Engineer: The target is a Pseudomonadota protein containing a light-independent protochlorophyllide reductase subunit B-like C-terminal domain. The binder is a nanobody, numbered sequentially along its chain.

Target: MPEKQLETAGAEAGDTATLDAPTDAPTWTPDAEQELKKIPFFVRGKVKRNTERFAQARGDREITVETLYDAKAHYSA

Starting nanobody: QVQLQESGGGLVQAGGSLRLSCTASGRTSSIYYVGWFRQAPGKDREFVAAILWSGGITDNAGSVKGRFTISRDNAKNTVYLQMNSLKPEDTAVYYCAAGDKRNADNFFGYDYWGQGTQVTVSS

Predicted complex (target, then binder):
């Protein structure tokens, strides 16, 4: 009968992968926000989310016009 | 592929009105939205207005809010820009453009462009 569950099993292996990721979003420069106005408001959410995700992956704290076009290039084949 | 053709430009007195048309041909069922842009000499191309191809939802730049109305004829592949209370600063070449819902590269949203139509507003 070998079944001793002495372990604090399932303890903390998953706690470092906590359910909530940090929600810090990079800030947008005024020029970058102006560039976004070249597209309709009903598609800006997609562009904004994709650009912020790209910037966070690079460790950028600020989204400039250059960042925006870099993200576009990344999402292009 | 989609081809766009603008029409309706011309010379008009300040305070007057014009209606621009943008007629789409080709794979028009793939269009997600259509927009109007304008470019005055020496200036960057500026967003004016946009409409979802499915209809109903529109967006207007602040500089033309209350004066310009974008619309679509459901039975035709045509988007209109009704321009009222025109001012000299509205003078520009006006372009229509369309976004294709199937294009993965449609990050900034406009895959097809017309050749433009001149609007000139005199004092």
């Amino acid at each position: 009968m070998p079944e001793k569950q002495l372990e604090t099993a399932g303890a903390e292996a998953g706690d470092t992968a906590t359910l909530d990721a940090p929600t810090d979003a990079p800030t947008w420069t005024p020029d970058a926000e102006q560039e976004l106005k070249k597209i309709p408001f009903f598609v800006r959410g997609k562009v904004k989310r994709n650009t912020e995700r790209f910037a966070q992956a690079r460790g950028d704290r600020e989204i400039t016009v250059e960042t925006l076009y870099d993200a576009k290039a990344h999402y292009s084949a | 592929q989609v081809q766009l053709q603008e029409s309706g430009g011309g010379l008009v007195q300040a305070g007057g009105s014009l209606r621009l048309s943008c007629t789409a041909s080709g794979r028009t069922s793939s269009i997600y939205y259509v927009g109007w842009f304008r470019q005055a000499p020496g200036k960057d191309r500026e967003f004016v207005a946009a409409i979802l191809w499915s209809g109903g939802i529109t967006d207007n730049a602040g500089s033309v809010k209350g004066r310009f109305t974008i619309s679509r004829d459901n039975a035709k592949n045509t988007v209109y820009l009704q321009m009222n209370s025109l001012k000299p600063e509205d003078t520009a070449v006006y372009y229509c453009a369309a976004g294709d819902k199937r294009n993965a590269d449609n990050f900034f949203g406009y895959d097809y462009w017309g050749q433009g139509t001149q609007v000139t507003v005199s004092s």

Where is the site?

Analyst: It spans the target's Ile39–Val43 loop, the flanking helices and the helical stretch from Leu68 to Ser76. All structures and binding outcomes here are computed, not measured.

Engineer: The binder's Asn106, in CDR3, has no steady target contact. For predicted binding, is N106G an upgrade or a downgrade?

Analyst: Neither; a sideways move. The variant has no reliable pose, so its contacts are unknown.

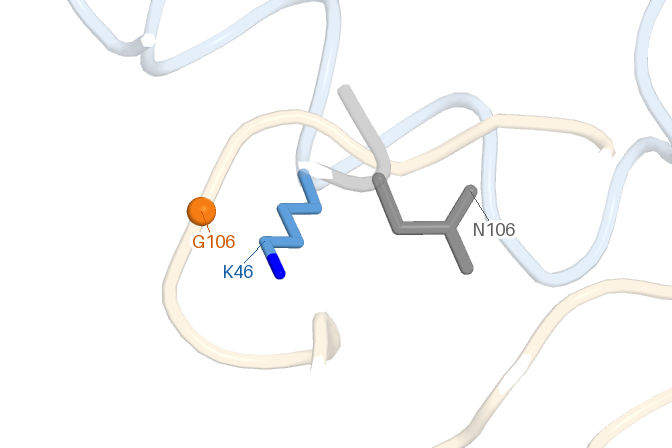
N106G overlaid on the parent's pose near target Lys46, with the old side chain gray, the new residue orange and the target blue. Here and below, any dashes link polar atoms that lie close in one sampled model; the text goes by what most predictions agree on, which may be fewer bonds.

Engineer: The binder's Ala50, in CDR2, rests against target Pro40. Is A50M predicted to bind more strongly?

Analyst: No, it appears to bind more weakly. Its placement is uncertain, but methionine may be too long to fit against the proline.

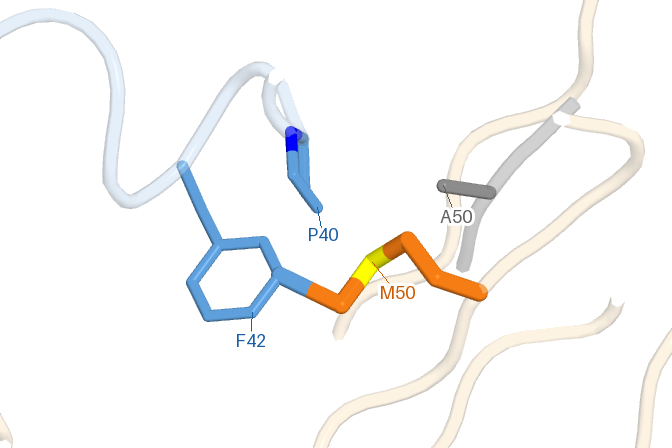
A50M near target Pro40 and Phe42.

Engineer: The binder's Phe108, in CDR3, touches target Ile39, Leu68, Tyr69 and Lys72. Can F108H be regarded as beneficial?

Analyst: No, it is predicted to be inconsequential. Histidine touches target Val43 instead, and binder Phe107 leaves target Asn50. A new backbone hydrogen bond from binder Arg45 to target Lys38 may offset the lost packing.

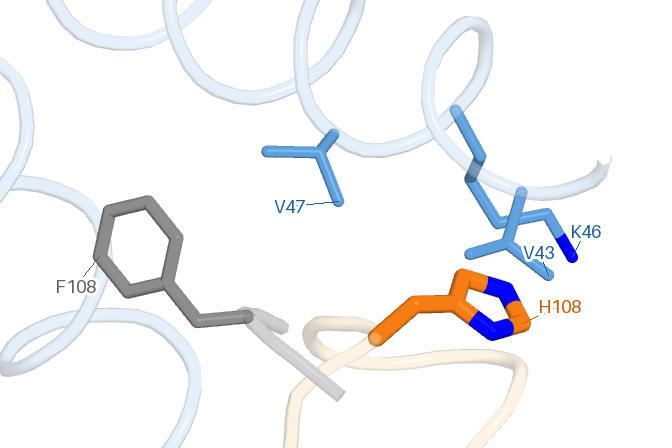
F108H near target Val43, Lys46 and Val47, with the parent overlaid on the new pose.

Engineer: The binder's Asp59, in CDR2, touches target Pro40 and Phe41, hydrogen-bonds to the Phe41 backbone and forms a salt bridge with target Arg44. Is D59M an upgrade?

Analyst: No, a predicted downgrade. No dependable pose emerges, but methionine lacks the carboxylate that probably anchors this spot.

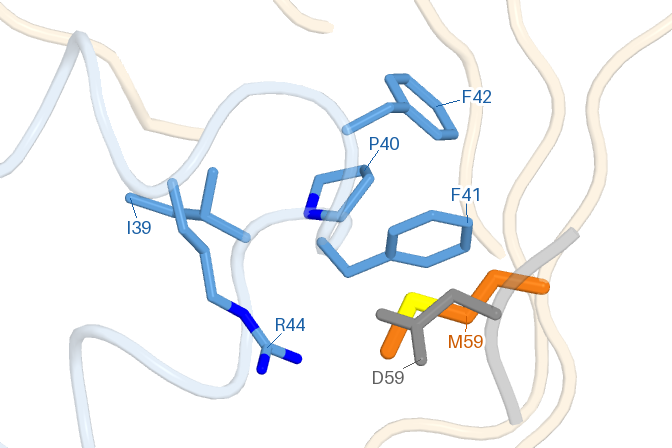
D59M beside target Pro40, Phe41 and Arg44.

Engineer: The binder's Phe107, in CDR3, lies against target Val47, Asn50, Ala71, Lys72 and Tyr75. Is F107Y an upgrade or a downgrade?

Analyst: Neither; the prediction is about level. Tyrosine keeps only Lys72, while binder Asn106 picks up target Tyr75. The contacts don't explain why so much lost packing costs so little.

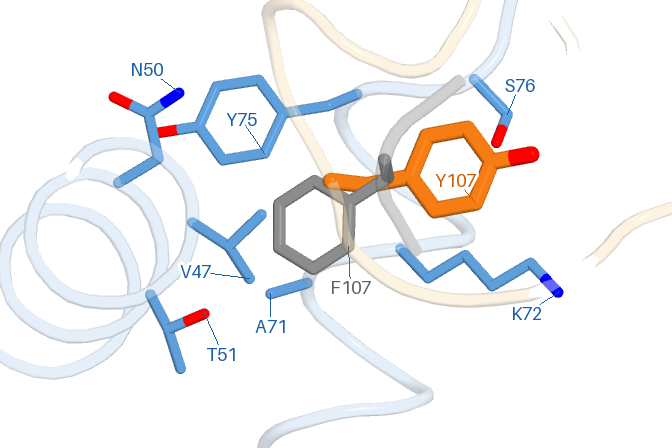
F107Y among target Val47, Asn50, Ala71, Lys72 and Tyr75.

Engineer: Back at the binder's Asp59, which holds target Phe41 and Arg44, is D59V predicted to bind more strongly?

Analyst: No, it appears weaker. The pose is unresolved, though valine's side chain can supply neither the hydrogen bond nor the charge.

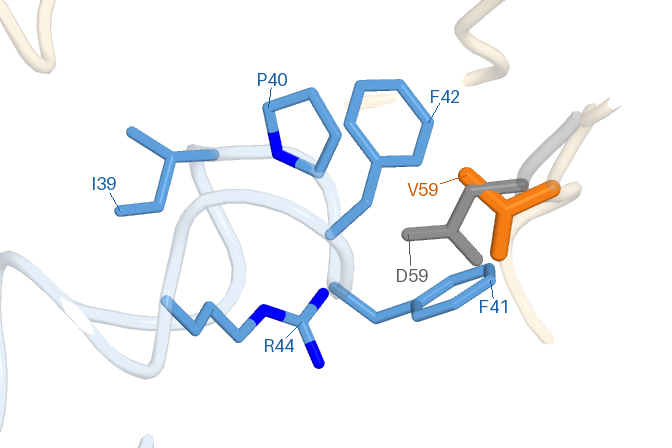
D59V overlaid on the parent's pose near target Phe41 and Arg44.

Engineer: The binder's Gly99, in CDR3, makes no consistent target contact. Can G99V be regarded as beneficial?

Analyst: No, it makes little predicted difference, and there is no trustworthy pose to interpret.

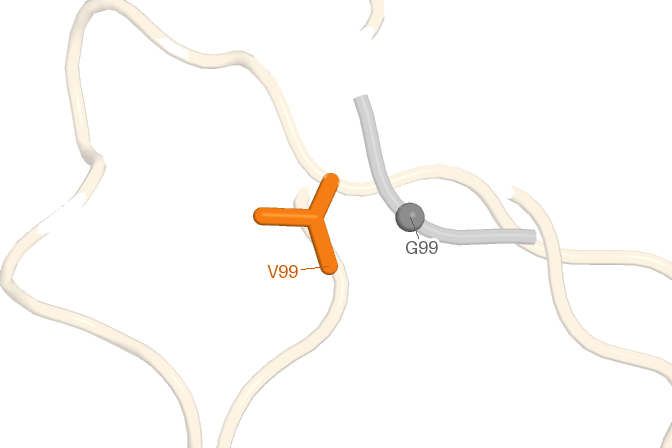
G99V, with no target residue close enough to draw.

Engineer: The binder's Tyr32, in CDR1, leans on target Val43. Is Y32F an upgrade?

Analyst: No, more of a predicted sidegrade. The retained ring might preserve that packing, but the pose is too uncertain to tell.

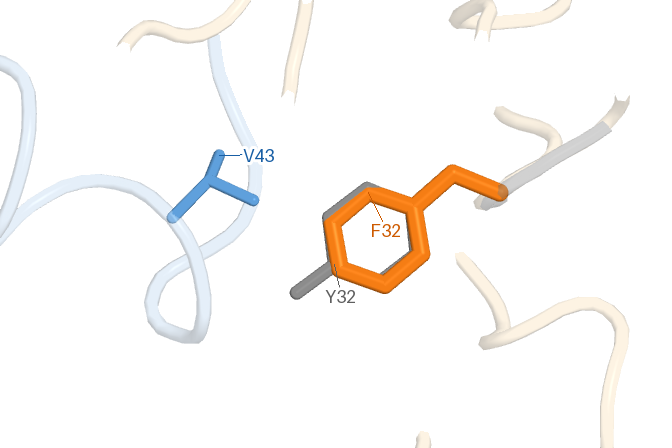
Y32F overlaid on the parent's pose beside target Val43.

Engineer: The binder's Asp105, in CDR3, touches target Ser76. Is D105N an upgrade or a downgrade?

Analyst: A predicted upgrade, and it becomes the parent sequence. Asparagine only grazes target Lys46, but binder Phe108 gains target Leu36 and Lys38. Removing the charge may let CDR3 settle differently, making the benefit indirect.

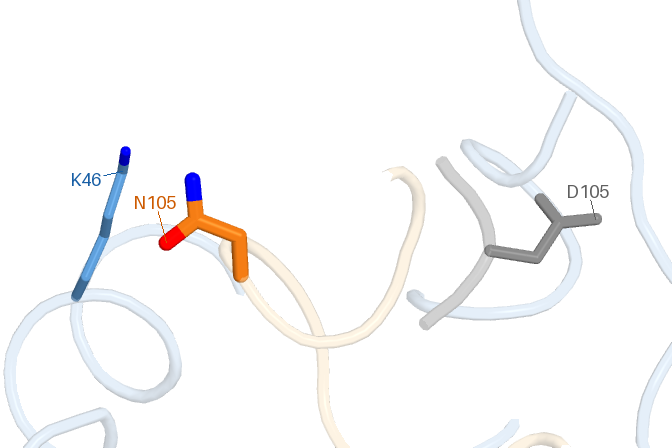
D105N near target Lys46, with the previous parent overlaid on the new pose.

Engineer: In this parent, the binder's Asn103, in CDR3, hydrogen-bonds to target Ser76. Is N103Y predicted to bind more strongly?

Analyst: No, it appears to bind more weakly. Tyrosine touches Ser76 without that bond, and binder Asn106 loses its hydrogen bond to target Lys46. A compact polar group seems to suit this helix end better than a bulky ring.

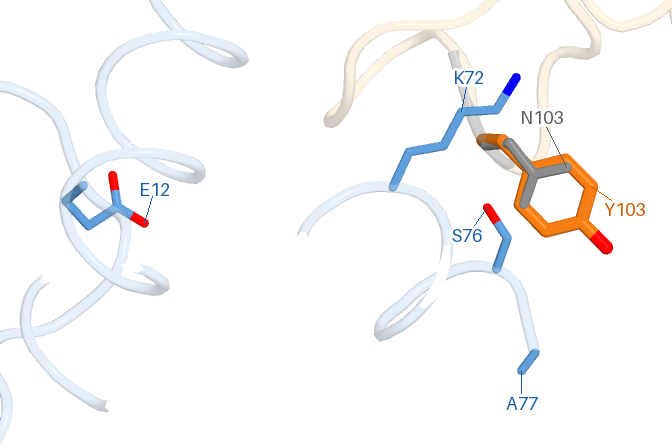
N103Y near target Lys72, Ser76 and Ala77.

Engineer: The binder's Asn106 now hydrogen-bonds to target Lys46 and, through backbone, to target Asn50. Can N106G be regarded as beneficial here?

Analyst: No, it is predicted to be inconsequential. Glycine keeps only the Asn50 bond, and binder Phe107 loses target Asn50, Ala71 and Lys72. Gains may compensate: binder Asn105 makes a backbone bond with Asn50, while binder Phe108 makes one with Lys72 and touches target Val47.

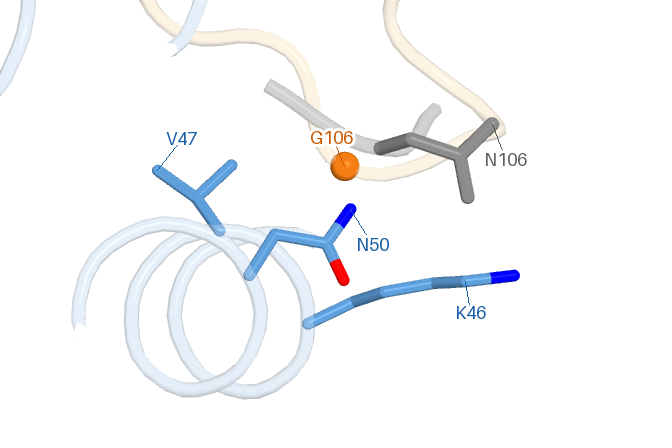
N106G near target Lys46, Val47 and Asn50.

Engineer: The binder's Ala104, in CDR3, just brushes target Val43 and Val47. Is A104S an upgrade?

Analyst: No, a large predicted downgrade. A hydroxyl might sit poorly near those valines or disturb the loop, but without a credible pose that is conjecture.

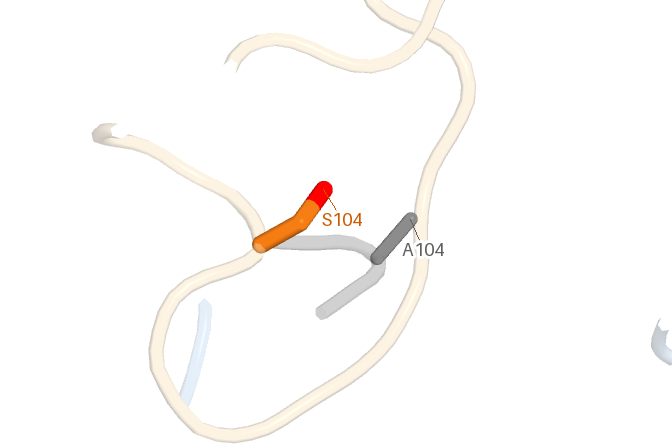
A104S, with no target residue close enough to draw.

Engineer: The binder's Gly99 still has no steady target contact. Is G99A an upgrade or a downgrade?

Analyst: A large predicted upgrade, so it joins D105N in the parent sequence. Alanine makes no steady contact either, but binder Asn103 and Ala104 gain backbone hydrogen bonds to target Lys72, which Ala104 also nestles against. The methyl may steady CDR3 in a favorable shape. Valine's lack of benefit could reflect its bulk or the earlier parent.

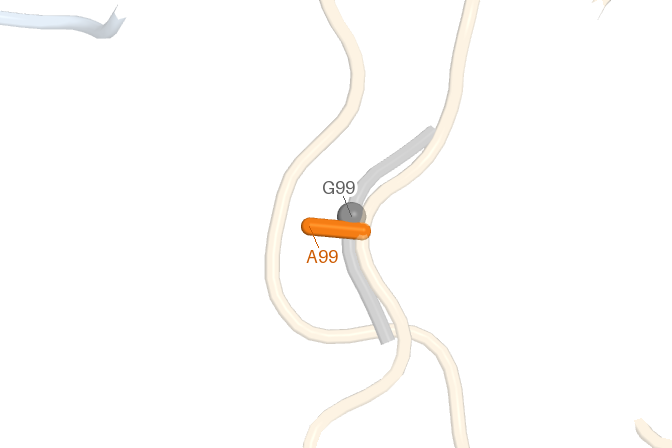
G99A, with no target residue close enough to draw.

Engineer: The binder's Tyr32 still meets target Val43. On this parent, is Y32F predicted to bind more strongly?

Analyst: No, it appears far weaker. Phenylalanine keeps Val43, yet the newly gained contacts from binder Asn103 and Ala104 to target Lys72 disappear. The hydroxyl may support this CDR3 arrangement, which would explain why it was dispensable earlier.

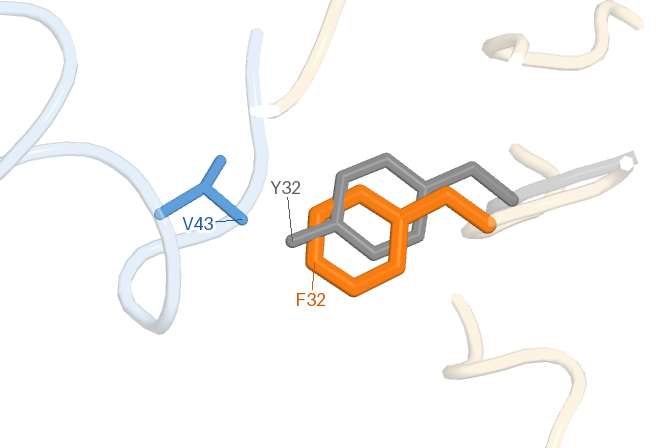
Y32F beside target Val43.

Engineer: The binder's Asp59 retains its bonds to target Phe41 and Arg44. Can D59S be regarded as beneficial?

Analyst: No, it is predicted to be highly detrimental, and no convincing pose results. Serine is polar but short and uncharged. Together with methionine and valine, it suggests that the carboxylate itself matters.

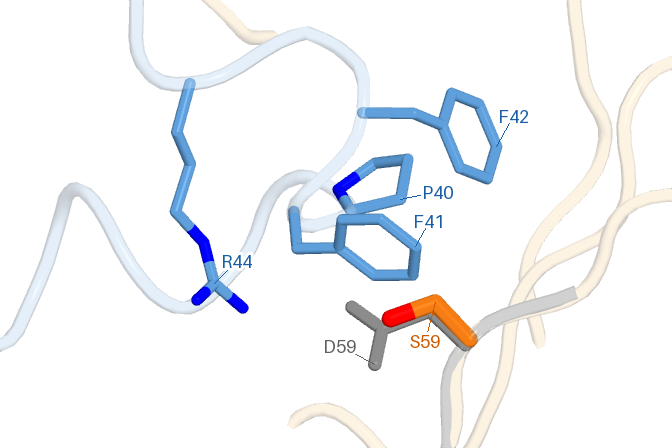
D59S overlaid on the parent's pose near target Phe41 and Arg44.

Engineer: The binder's Phe108 now touches target Glu35, Leu36, Lys38, Ile39, Leu68 and Tyr69. Is F108W an upgrade?

Analyst: No, a large predicted downgrade. Tryptophan trades Glu35, Leu36 and Lys38 for target Val47 and Lys72. Binder Ala50, Ile57 and Phe107 gain packing, but framework Phe37 loses target Lys38, and the backbone bonds from binder Asn103 and Ala104 to Lys72 vanish. The larger ring probably shifts the whole fit.

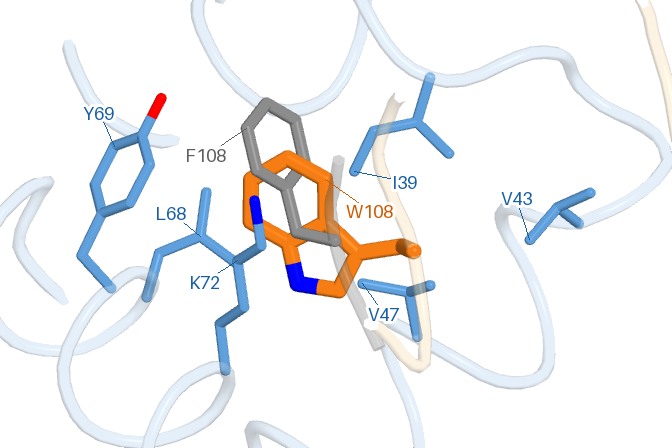
F108W among target Ile39, Val47, Leu68, Tyr69 and Lys72, with the parent overlaid on the new pose.

Engineer: Which design comes out best?

Analyst: G99A/D105N, with a confidently modelled interface and far better predicted binding than the start.

Final nanobody: QVQLQESGGGLVQAGGSLRLSCTASGRTSSIYYVGWFRQAPGKDREFVAAILWSGGITDNAGSVKGRFTISRDNAKNTVYLQMNSLKPEDTAVYYCAAADKRNANNFFGYDYWGQGTQVTVSS

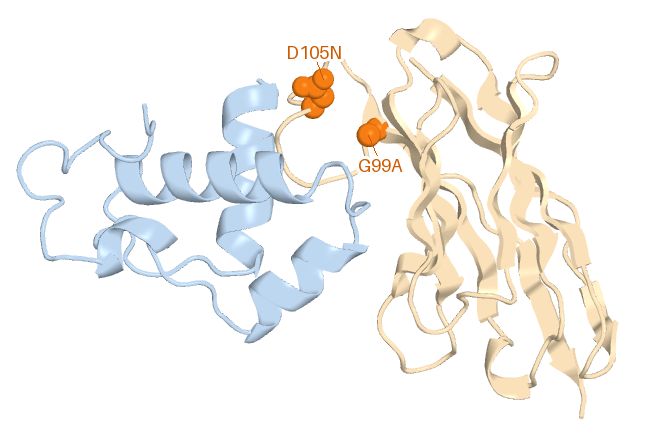
The final complex, with the target pale blue, the binder pale orange and the G99A/D105N side chains as orange spheres.

Engineer: What does this target want from a binder?

Analyst: The predictions favor hydrophobic cover for the target's Pro40, Phe42 and Val43, supplied by the binder's Tyr32, Tyr33, Ala50, Leu52 and Ile57. They favor aspartate at binder position 59 to hold the target's Phe41 backbone and Arg44. Binder Phe107 and Phe108 cover the helices, although tyrosine and histidine, respectively, are tolerated in the starting design.

In the binder's CDR3, they favor Ala99 and neutral Asn105, apparently for shaping the loop so that Asn103 and Ala104 reach target Lys72. Binder Asp111 also forms a salt bridge with that lysine, while position 106 accepts glycine.

They disfavor methionine at binder position 50, tyrosine at 103, serine at 104, tryptophan at 108, an uncharged residue at 59, and losing the Tyr32 hydroxyl once CDR3 engages Lys72 this way.